# Side chains at the interface of a minibinder and a nucleotidyl transferase domain

The target was a polymerase nucleotidyl transferase domain-containing protein from the Parcubacteria group, possibly a single domain of it.

Target sequence: MSIDLETIKRKIAENKEYLLKTYGVEEIGVFGSFARGDQNAESDIDISVELNHDKVPVGLFEFAGMQFYLEDLLGRKVDLVTKTGIKPMIKDRILSQLVIV

Starting binder, 81 residues: MSEEEALRRVLEIARRIEEGRITAGERRELEELVRGIAGEKGDHVEFELMKRAIRHPGKSPGLVRYMVDTFEAKLRELEAQ

Backbone model:
């Protein structure tokens, strides 16, 4: 099944309350090929999150669990990254294409 | 091995993963150290995702980055004590 940006946005939006309560997600966005519209059948979905660790502590295994949750929700491999984890050299480019859900 | 020594070793190996300079022996060592950390919280699925990231870091670079950041934060916390 082919998935596109609008379907990704809808599925994430429908689950934002769960992501906030379970993982402390205050902002979630799509970047990369799906945000640019040049994805293919093999493209992973690139997702950026901002986490509020003061509200919900998210350790390493919780973060991996969130990636799995999103992969299950979207039916495709996800590369999940925090904004602070984006390399400074490419951060401006990533943020310019970021589609906030 | 003390907790501080284990975290320093984990960080040394994890940073080399991002740089593509890890040996098979170091990969296995990292997996065992991460398994030890997972013992109380480990879900089989989460641990398998971590192993995937360790074995194929180009497929999950965000998770590898988060692993490094998490262990750096833990080490700093221990050093401040």
């Amino acid at each position: 099944m082919s998935i596109d940006l609008e379907t990704i946005k809808r599925k994430i939006a429908e689950n934002k309350e769960y992501l906030l309560k379970t993982y402390g997600v205050e902002e979630i966005g799509v970047f990369g090929s799906f945000a640019r519209g040049d994805q293919n059948a093999e493209s992973d979905i690139d997702i950026s999150v901002e986490l509020n660790h003061d509200k919900v502590p998210v350790g390493l295994f919780e973060f991996a669990g969130m990636q799995f949750y999103l992969e299950d929700l979207l039916g495709r491999k996800v590369d999940l990254v925090t904004k602070t984890g984006i390399k400074p050299m490419i951060k401006d480019r990533i943020l310019s294409q970021l589609v906030i859900v | 091995m003390s907790e501080e020594e284990a975290l320093r070793r984990v960080l040394e190996i994890a940073r080399r993963i991002e740089e593509g300079r890890i040996t098979a022996g170091e990969r296995r060592e990292l997996e065992e150290l991460v398994r030890g950390i997972a013992g109380e919280k480990g879900d089989h699925v989460e641990f398998e995702l971590m192993k995937r990231a360790i074995r194929h870091p180009g497929k999950s670079p965000g998770l590898v980055r988060y692993m490094v950041d998490t262990f750096e934060a833990k080490l700093r916390e221990l050093e401040a004590q």

The site centered on a target helix bearing Leu60, Phe61, Phe63, Ala64 and Phe68. Around this nonpolar patch lay the target's charged Glu62, Glu71 and Lys77, and its strand residues Leu51, Asp79 and Thr82. The binder met the site mainly through helices 3 and 4, with some contact from helix 2.

All structures and binding outcomes here were computational predictions, not measured results. Each round applied one or more substitutions to the incumbent, the best binder so far, and compared the result with it.

## Helix 4 and its neighbors

Round 1 changed binder Leu63 to Val, Asp69 to Gly and Phe71 to Leu, all in helix 4. Leu63 had rested against target Phe63 and Ala64, Asp69 had grazed target Gly85, and Phe71 had met target Leu60. The calculation strongly disfavored the combination, and no reliable binding arrangement emerged. Smaller nonpolar side chains and a helix-loosening glycine could each have contributed.

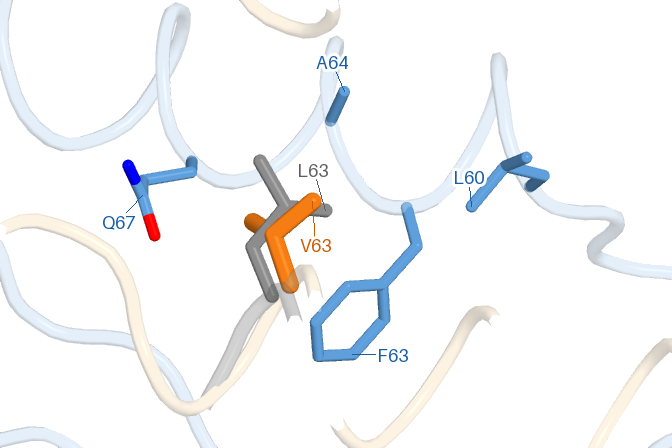
Binder Leu63 to Val, with the old side chain gray, the new one orange, and target Leu60, Phe63, Ala64 and Gln67 blue. Each close-up shows one of several predicted models, with close polar atoms joined by dashes; a bond that most other predictions lack is treated as absent in the text.

Round 2 combined Lys41 to Asp in helix 2 with Tyr66 to Phe and Asp69 to Val in helix 4. Lys41 had formed a salt bridge with target Glu62, and Asp69 had brushed target Gly85. Tyr66 had nestled among target Leu51, Leu60, Phe63 and Thr82, hydrogen bonding to the backbone of target Val58. This set was disfavored, and its placement was uncertain. Charge reversal or loss of the tyrosine hydroxyl might have been responsible, but their effects could not be separated.

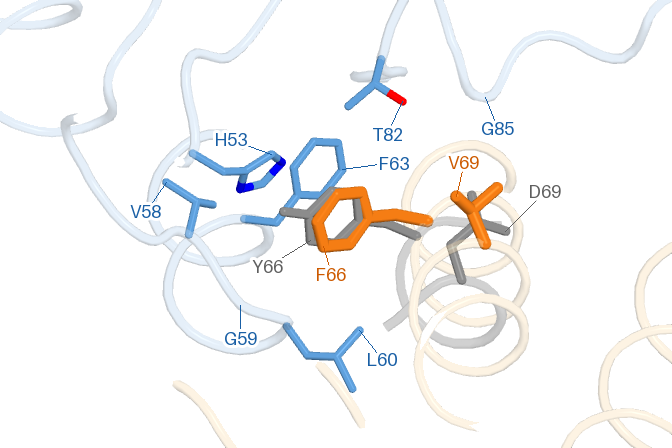
Binder Tyr66 to Phe and Asp69 to Val, near target Val58, Leu60, Phe63, Thr82 and Gly85.

## Helix 1, helix 3 and the following loop

In round 3, binder Arg8, a helix 1 residue with no consistent target contact, was changed to Lys. The calculation was essentially indifferent, and Arg8 stayed. Lysine also made no lasting contact, so exchanging one positive residue for another probably mattered little.

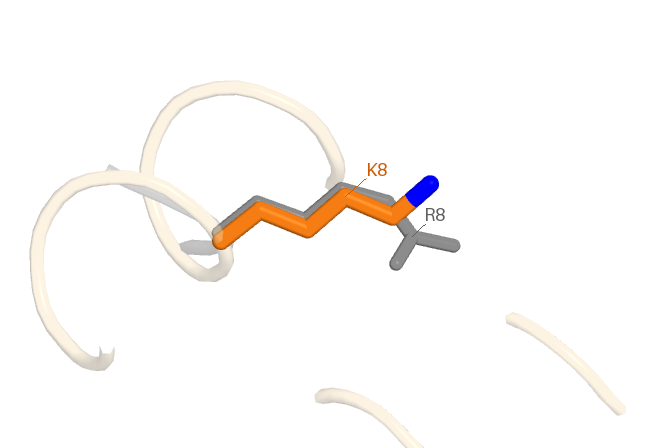
Binder Arg8 to Lys, with no target residue near enough to show.

Round 4 changed Glu46 to Ile in helix 3, where the glutamate had lain against target Phe61, Ala64 and Gly65. The substitution was disfavored by the calculation. Isoleucine kept target Phe61 and Ala64 but missed Gly65, suggesting that reach counted for more here than added hydrophobicity.

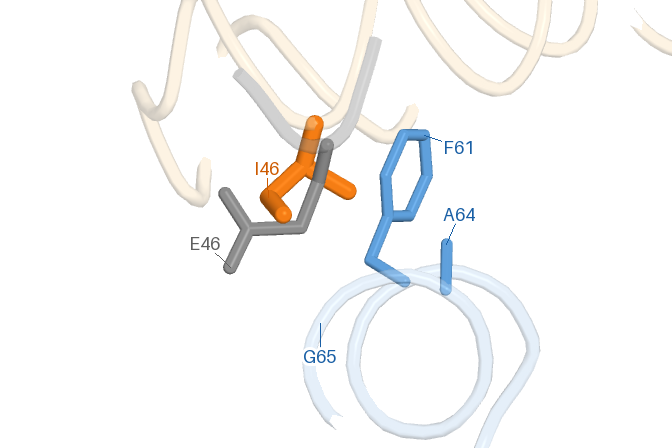
Binder Glu46 to Ile, beside target Phe61, Ala64 and Gly65.

Round 5 took Ser60 to Arg in the binder loop before helix 4, where serine had only skimmed target Gln67 and Asp79. The calculation disfavored it. Arginine leaned on target Gln67 and formed a salt bridge with target Glu71. Elsewhere, binder Val45 lost target Phe68, and binder Lys59 replaced Arg52 as the positive charge near target Lys77. That rearrangement may have cost more than the new bridge supplied.

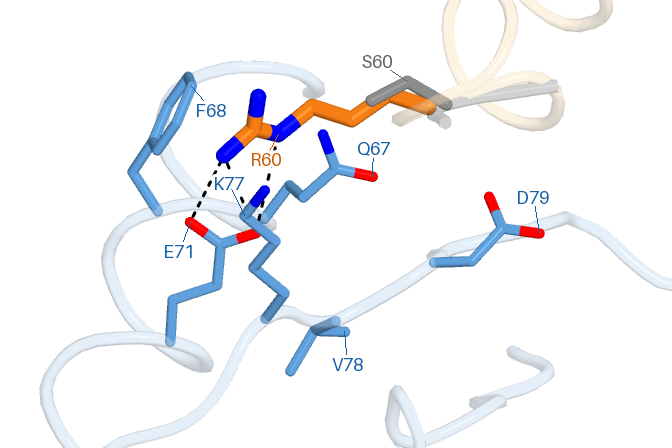
Binder Ser60 to Arg, with target Gln67, Phe68, Glu71, Lys77 and Asp79.

Round 6 changed Arg52 to His in helix 3. The arginine had paired with target Glu71 while lying near the like-charged target Lys77. Histidine was disfavored, leaving no dependable model of the complex. Being shorter and mostly neutral, it probably could not maintain the salt bridge.

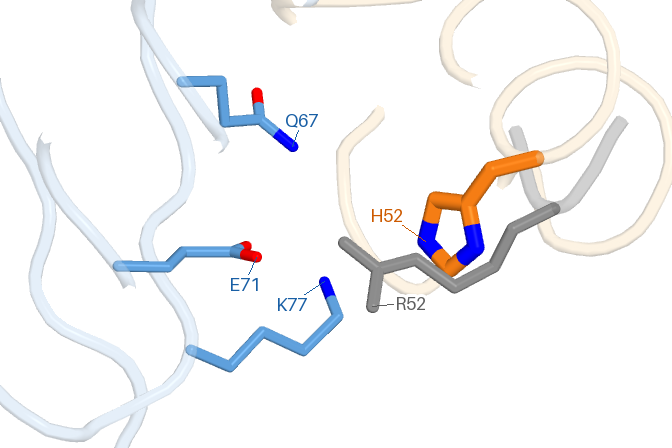
Binder Arg52 to His, overlaid on the earlier design's pose, with target Gln67, Glu71 and Lys77.

## Around helices 2 and 4

Round 7 changed binder Tyr66 to Arg, replacing the side chain that sat among target Leu51, Leu60, Phe63 and Thr82 and bonded to the Val58 backbone. The calculation strongly disfavored this variant and could not place it reliably. Burying a charge in a largely nonpolar pocket was a likely penalty.

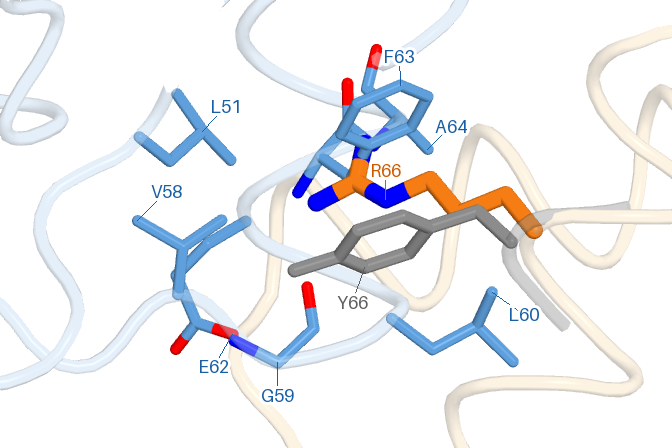
Binder Tyr66 to Arg, superimposed on the earlier design's pose, with target Leu51, Val58, Leu60 and Phe63.

Round 8 tried Tyr66 to Val in the same pocket. It too was heavily disfavored, with no clear bound arrangement. Valine is nonpolar, but was presumably too short to fill the space, and its side chain offers no hydrogen bond.

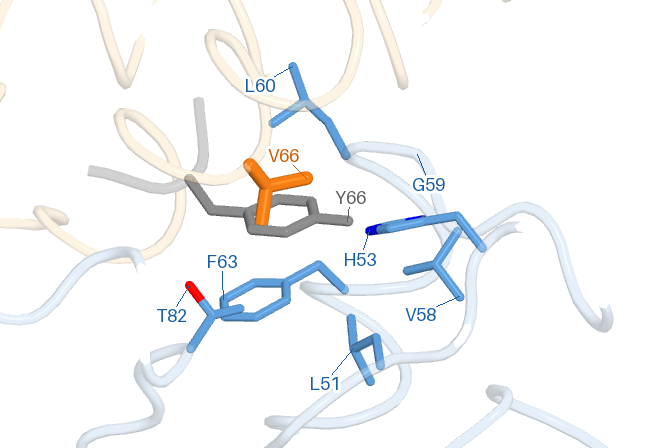
Binder Tyr66 to Val, among target Leu51, Val58, Leu60, Phe63 and Thr82.

Round 9 changed binder Lys41, the partner of target Glu62, to His. The calculation showed no real preference, so lysine remained. Histidine held no steady contact with the target, which suggested that this salt bridge contributed little.

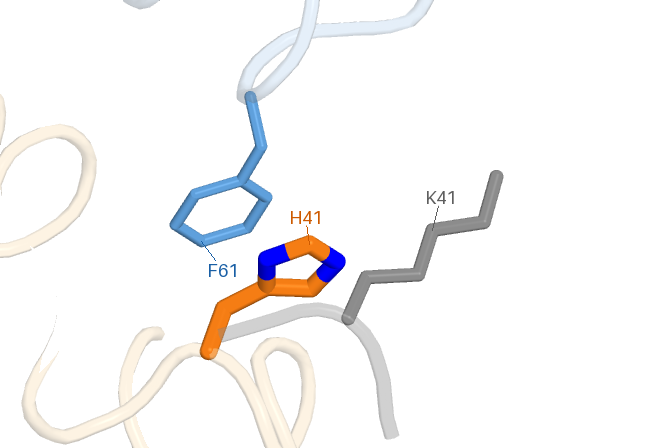
Binder Lys41 to His near target Phe61, with the old binder overlaid on the new pose.

Round 10 took Met67 to Asp in helix 4, where methionine had touched target Leu60. The substitution was strongly disfavored, and the binder's position was left unresolved. A carboxylate beside leucine would probably give up water without gaining a polar partner.

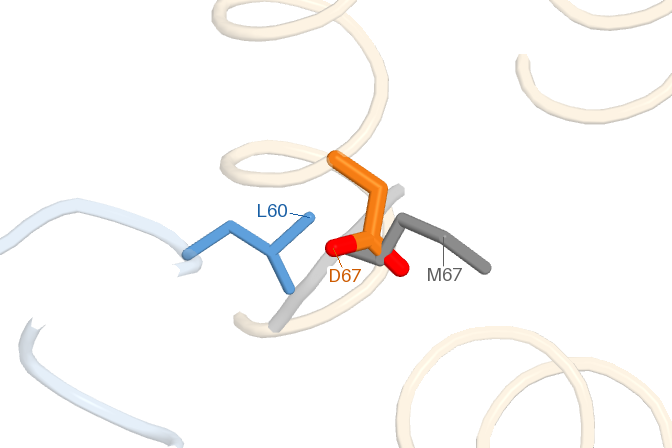
Binder Met67 to Asp, next to target Leu60.

Round 11 changed binder Tyr66 to Leu in the pocket lined by target Leu51, Leu60, Phe63 and Thr82. The calculation disfavored it by a wide margin and yielded no trustworthy complex. Even a sizable nonpolar side chain seemed insufficient, pointing to a need for tyrosine's ring, its hydroxyl or both.

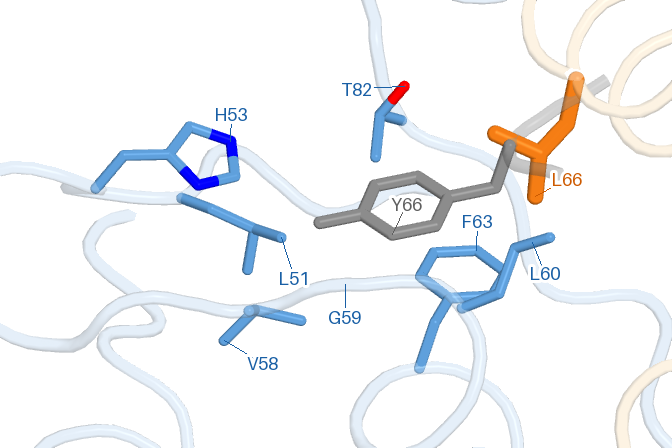
Binder Tyr66 to Leu, among target Leu51, Val58, Leu60, Phe63 and Thr82.

In round 12, Arg65 of helix 4, which had rested on target Gly85, was changed to Leu. This was disfavored, and the bound geometry was uncertain. The original contact did not readily explain the result.

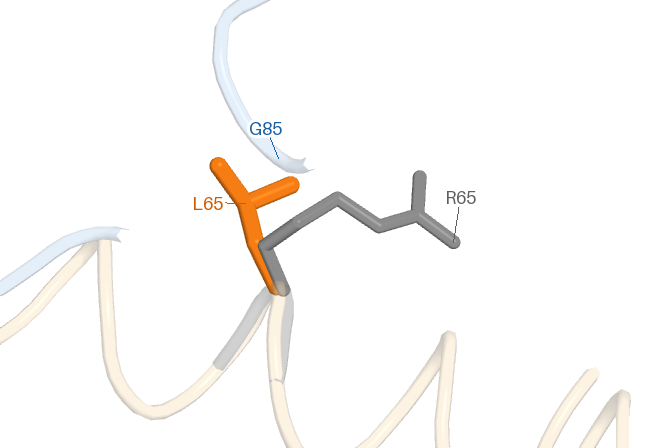
Binder Arg65 to Leu, beside target Gly85.

Round 13 combined binder Glu46 to Leu, Gly62 to Ala and Tyr66 to Val. Glu46 had touched target Phe61, Ala64 and Gly65, the Gly62 backbone in helix 4 had hydrogen bonded to target Asp79, and Tyr66 had filled its pocket. The calculation strongly disfavored the trio and found no convincing placement. Valine at position 66 had been very costly alone, so little could be inferred about the other two substitutions.

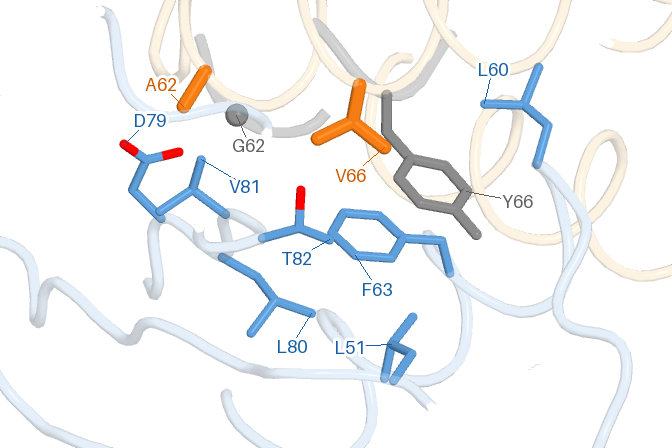
Binder Tyr66 to Val and Gly62 to Ala, overlaid on the earlier design's pose, with target Leu51, Leu60, Phe63, Asp79 and Thr82.

## Along the target helix, from Leu60 to Phe68

Round 14 changed Leu49 to Val in binder helix 3, where leucine had contacted target Ala64 and Phe68. The variant was favored by the calculation and replaced the starting design as incumbent. Valine retained those partners and added target Gln67, while binder Arg52 came to rest against target Lys77. The shorter side chain may have let the helices settle closer together.

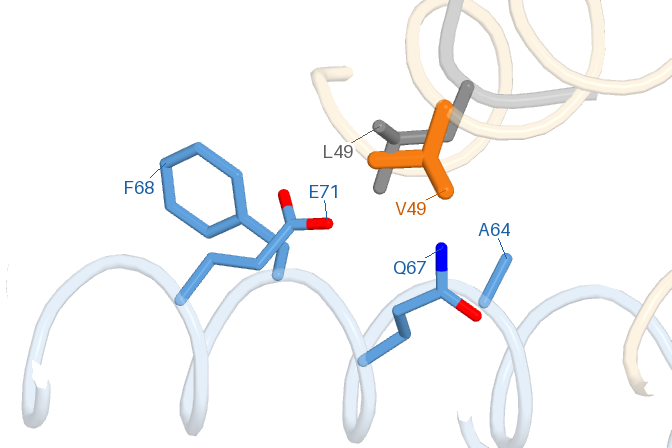
Binder Leu49 to Val, facing target Ala64, Gln67, Phe68 and Glu71.

Round 15 took the neighboring Met50 to Ile. Methionine had lain against target Leu60 and Phe61. The calculation favored isoleucine, which was carried forward with Val49. It preserved those contacts and also reached target Ala64, so its compact, branched shape probably suited this nonpolar surface better.

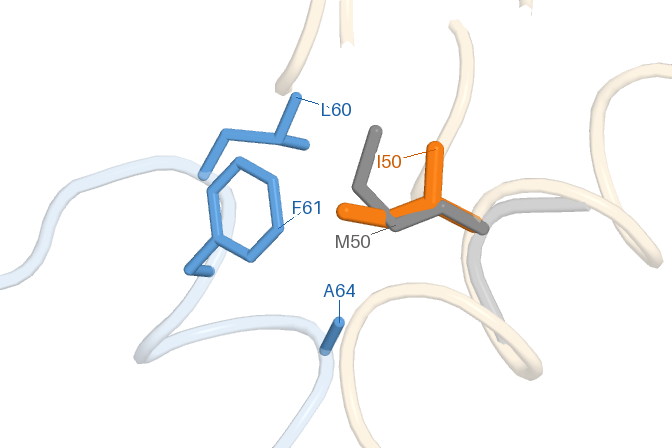
Binder Met50 to Ile, against target Leu60, Phe61 and Ala64.

Round 16 changed Leu7 to Val and Ile13 to Leu in helix 1, and Asp43 to Lys in the loop before helix 3. None of the old residues had consistently touched the target. The set was favored, and all three entered the incumbent. Binder Lys43 and Ile37 now met target Phe61, and binder Thr70 met target Gly59. Meanwhile, binder Lys41 lost its bridge to target Glu62, binder Glu46 left target Gly65, and binder Phe47 left target Phe61. Repacking around that ring, perhaps helped by lysine's long hydrocarbon stem, was a plausible cause, though no substitution was tested alone.

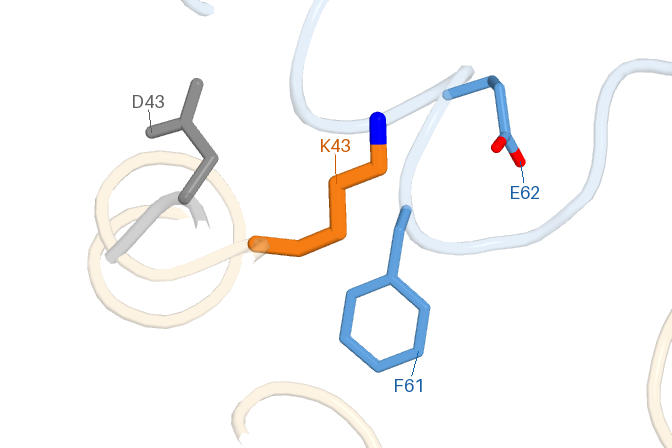
Binder Asp43 to Lys, near target Phe61 and Glu62.

Round 17 combined binder Ala38 to Val, Lys41 to Ile and Tyr66 to Gln. In the incumbent, the first two had touched target Phe61 from helix 2, while Tyr66 had kept its pocket and hydrogen bond and also lain against target Val58 and Gly59. The calculation strongly disfavored the variant. Val38 and Ile41 still met target Phe61, but Gln66 retained only target Phe63. Binder Gly62 lost its bond to target Asp79, and binder Phe71 lost target Leu60. Binder Thr70 shifted from target Gly59 to Leu60, hydrogen bonding to its backbone. A poorly filled pocket was the likeliest cause, given the earlier Tyr66 variants, although the other substitutions could have contributed.

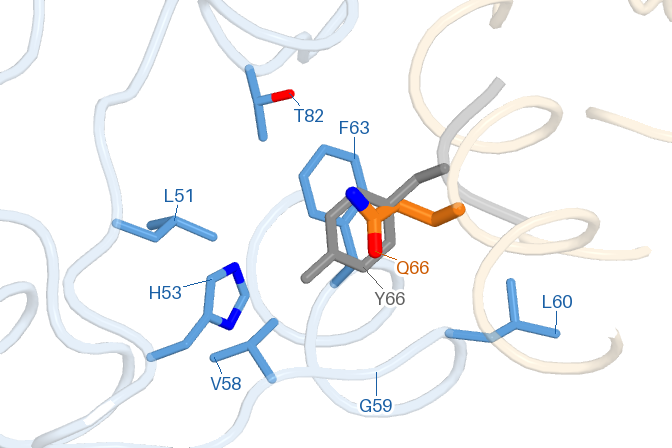
Binder Tyr66 to Gln, among target Leu51, Val58, Gly59, Leu60, Phe63 and Thr82.

Round 18 changed binder Ile50 to Phe, where isoleucine had fitted against target Leu60, Phe61 and Ala64. Phenylalanine was heavily disfavored, and no reliable complex was obtained. Its rigid ring was probably too bulky for a space that accepted methionine and preferred isoleucine.

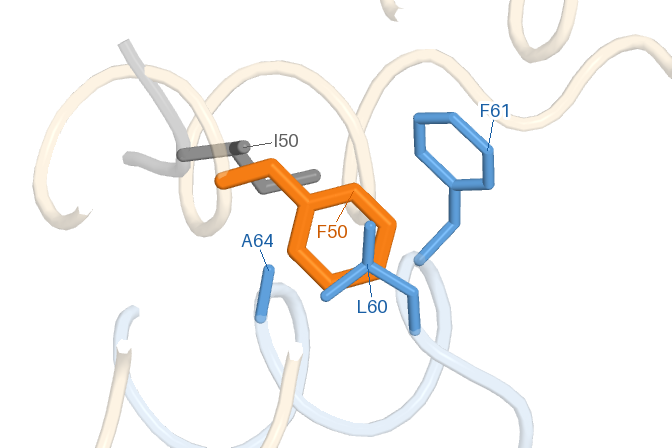
Binder Ile50 to Phe, superimposed on the earlier design's pose, with target Leu60, Phe61 and Ala64.

## The whole interface

The best design was the round 16 variant, carrying Leu7 to Val, Ile13 to Leu, Asp43 to Lys, Leu49 to Val and Met50 to Ile. The calculation strongly favored it over the start and modelled its interface with confidence.

Final binder sequence: MSEEEAVRRVLELARRIEEGRITAGERRELEELVRGIAGEKGKHVEFEVIKRAIRHPGKSPGLVRYMVDTFEAKLRELEAQ

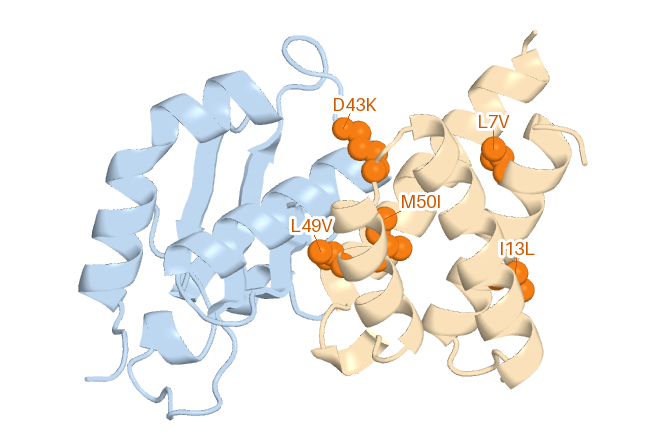
The final complex, with the target pale blue, the binder pale orange and side chains that differ from the start as orange spheres.

The predictions favored a binder that covered the target's nonpolar helix with closely fitting side chains. On binder helix 4, that meant tyrosine at 66, filling its pocket and bonding to the target Val58 backbone, and nonpolar methionine at 67 against target Leu60. Binder Leu63 and Phe71 extended this surface, though they were tested only in combination. On helix 3, compact branched residues were preferred, with valine at 49 and isoleucine at 50. Packing around target Phe61, including by binder Lys43, accompanied a further predicted gain.

Elsewhere on the binder, the predictions favored keeping Glu46, Arg52, Ser60 and Arg65, while the Lys41 salt bridge appeared dispensable. They argued against aliphatic residues or arginine at 66, an acid at 67 and a bulky ring at 50.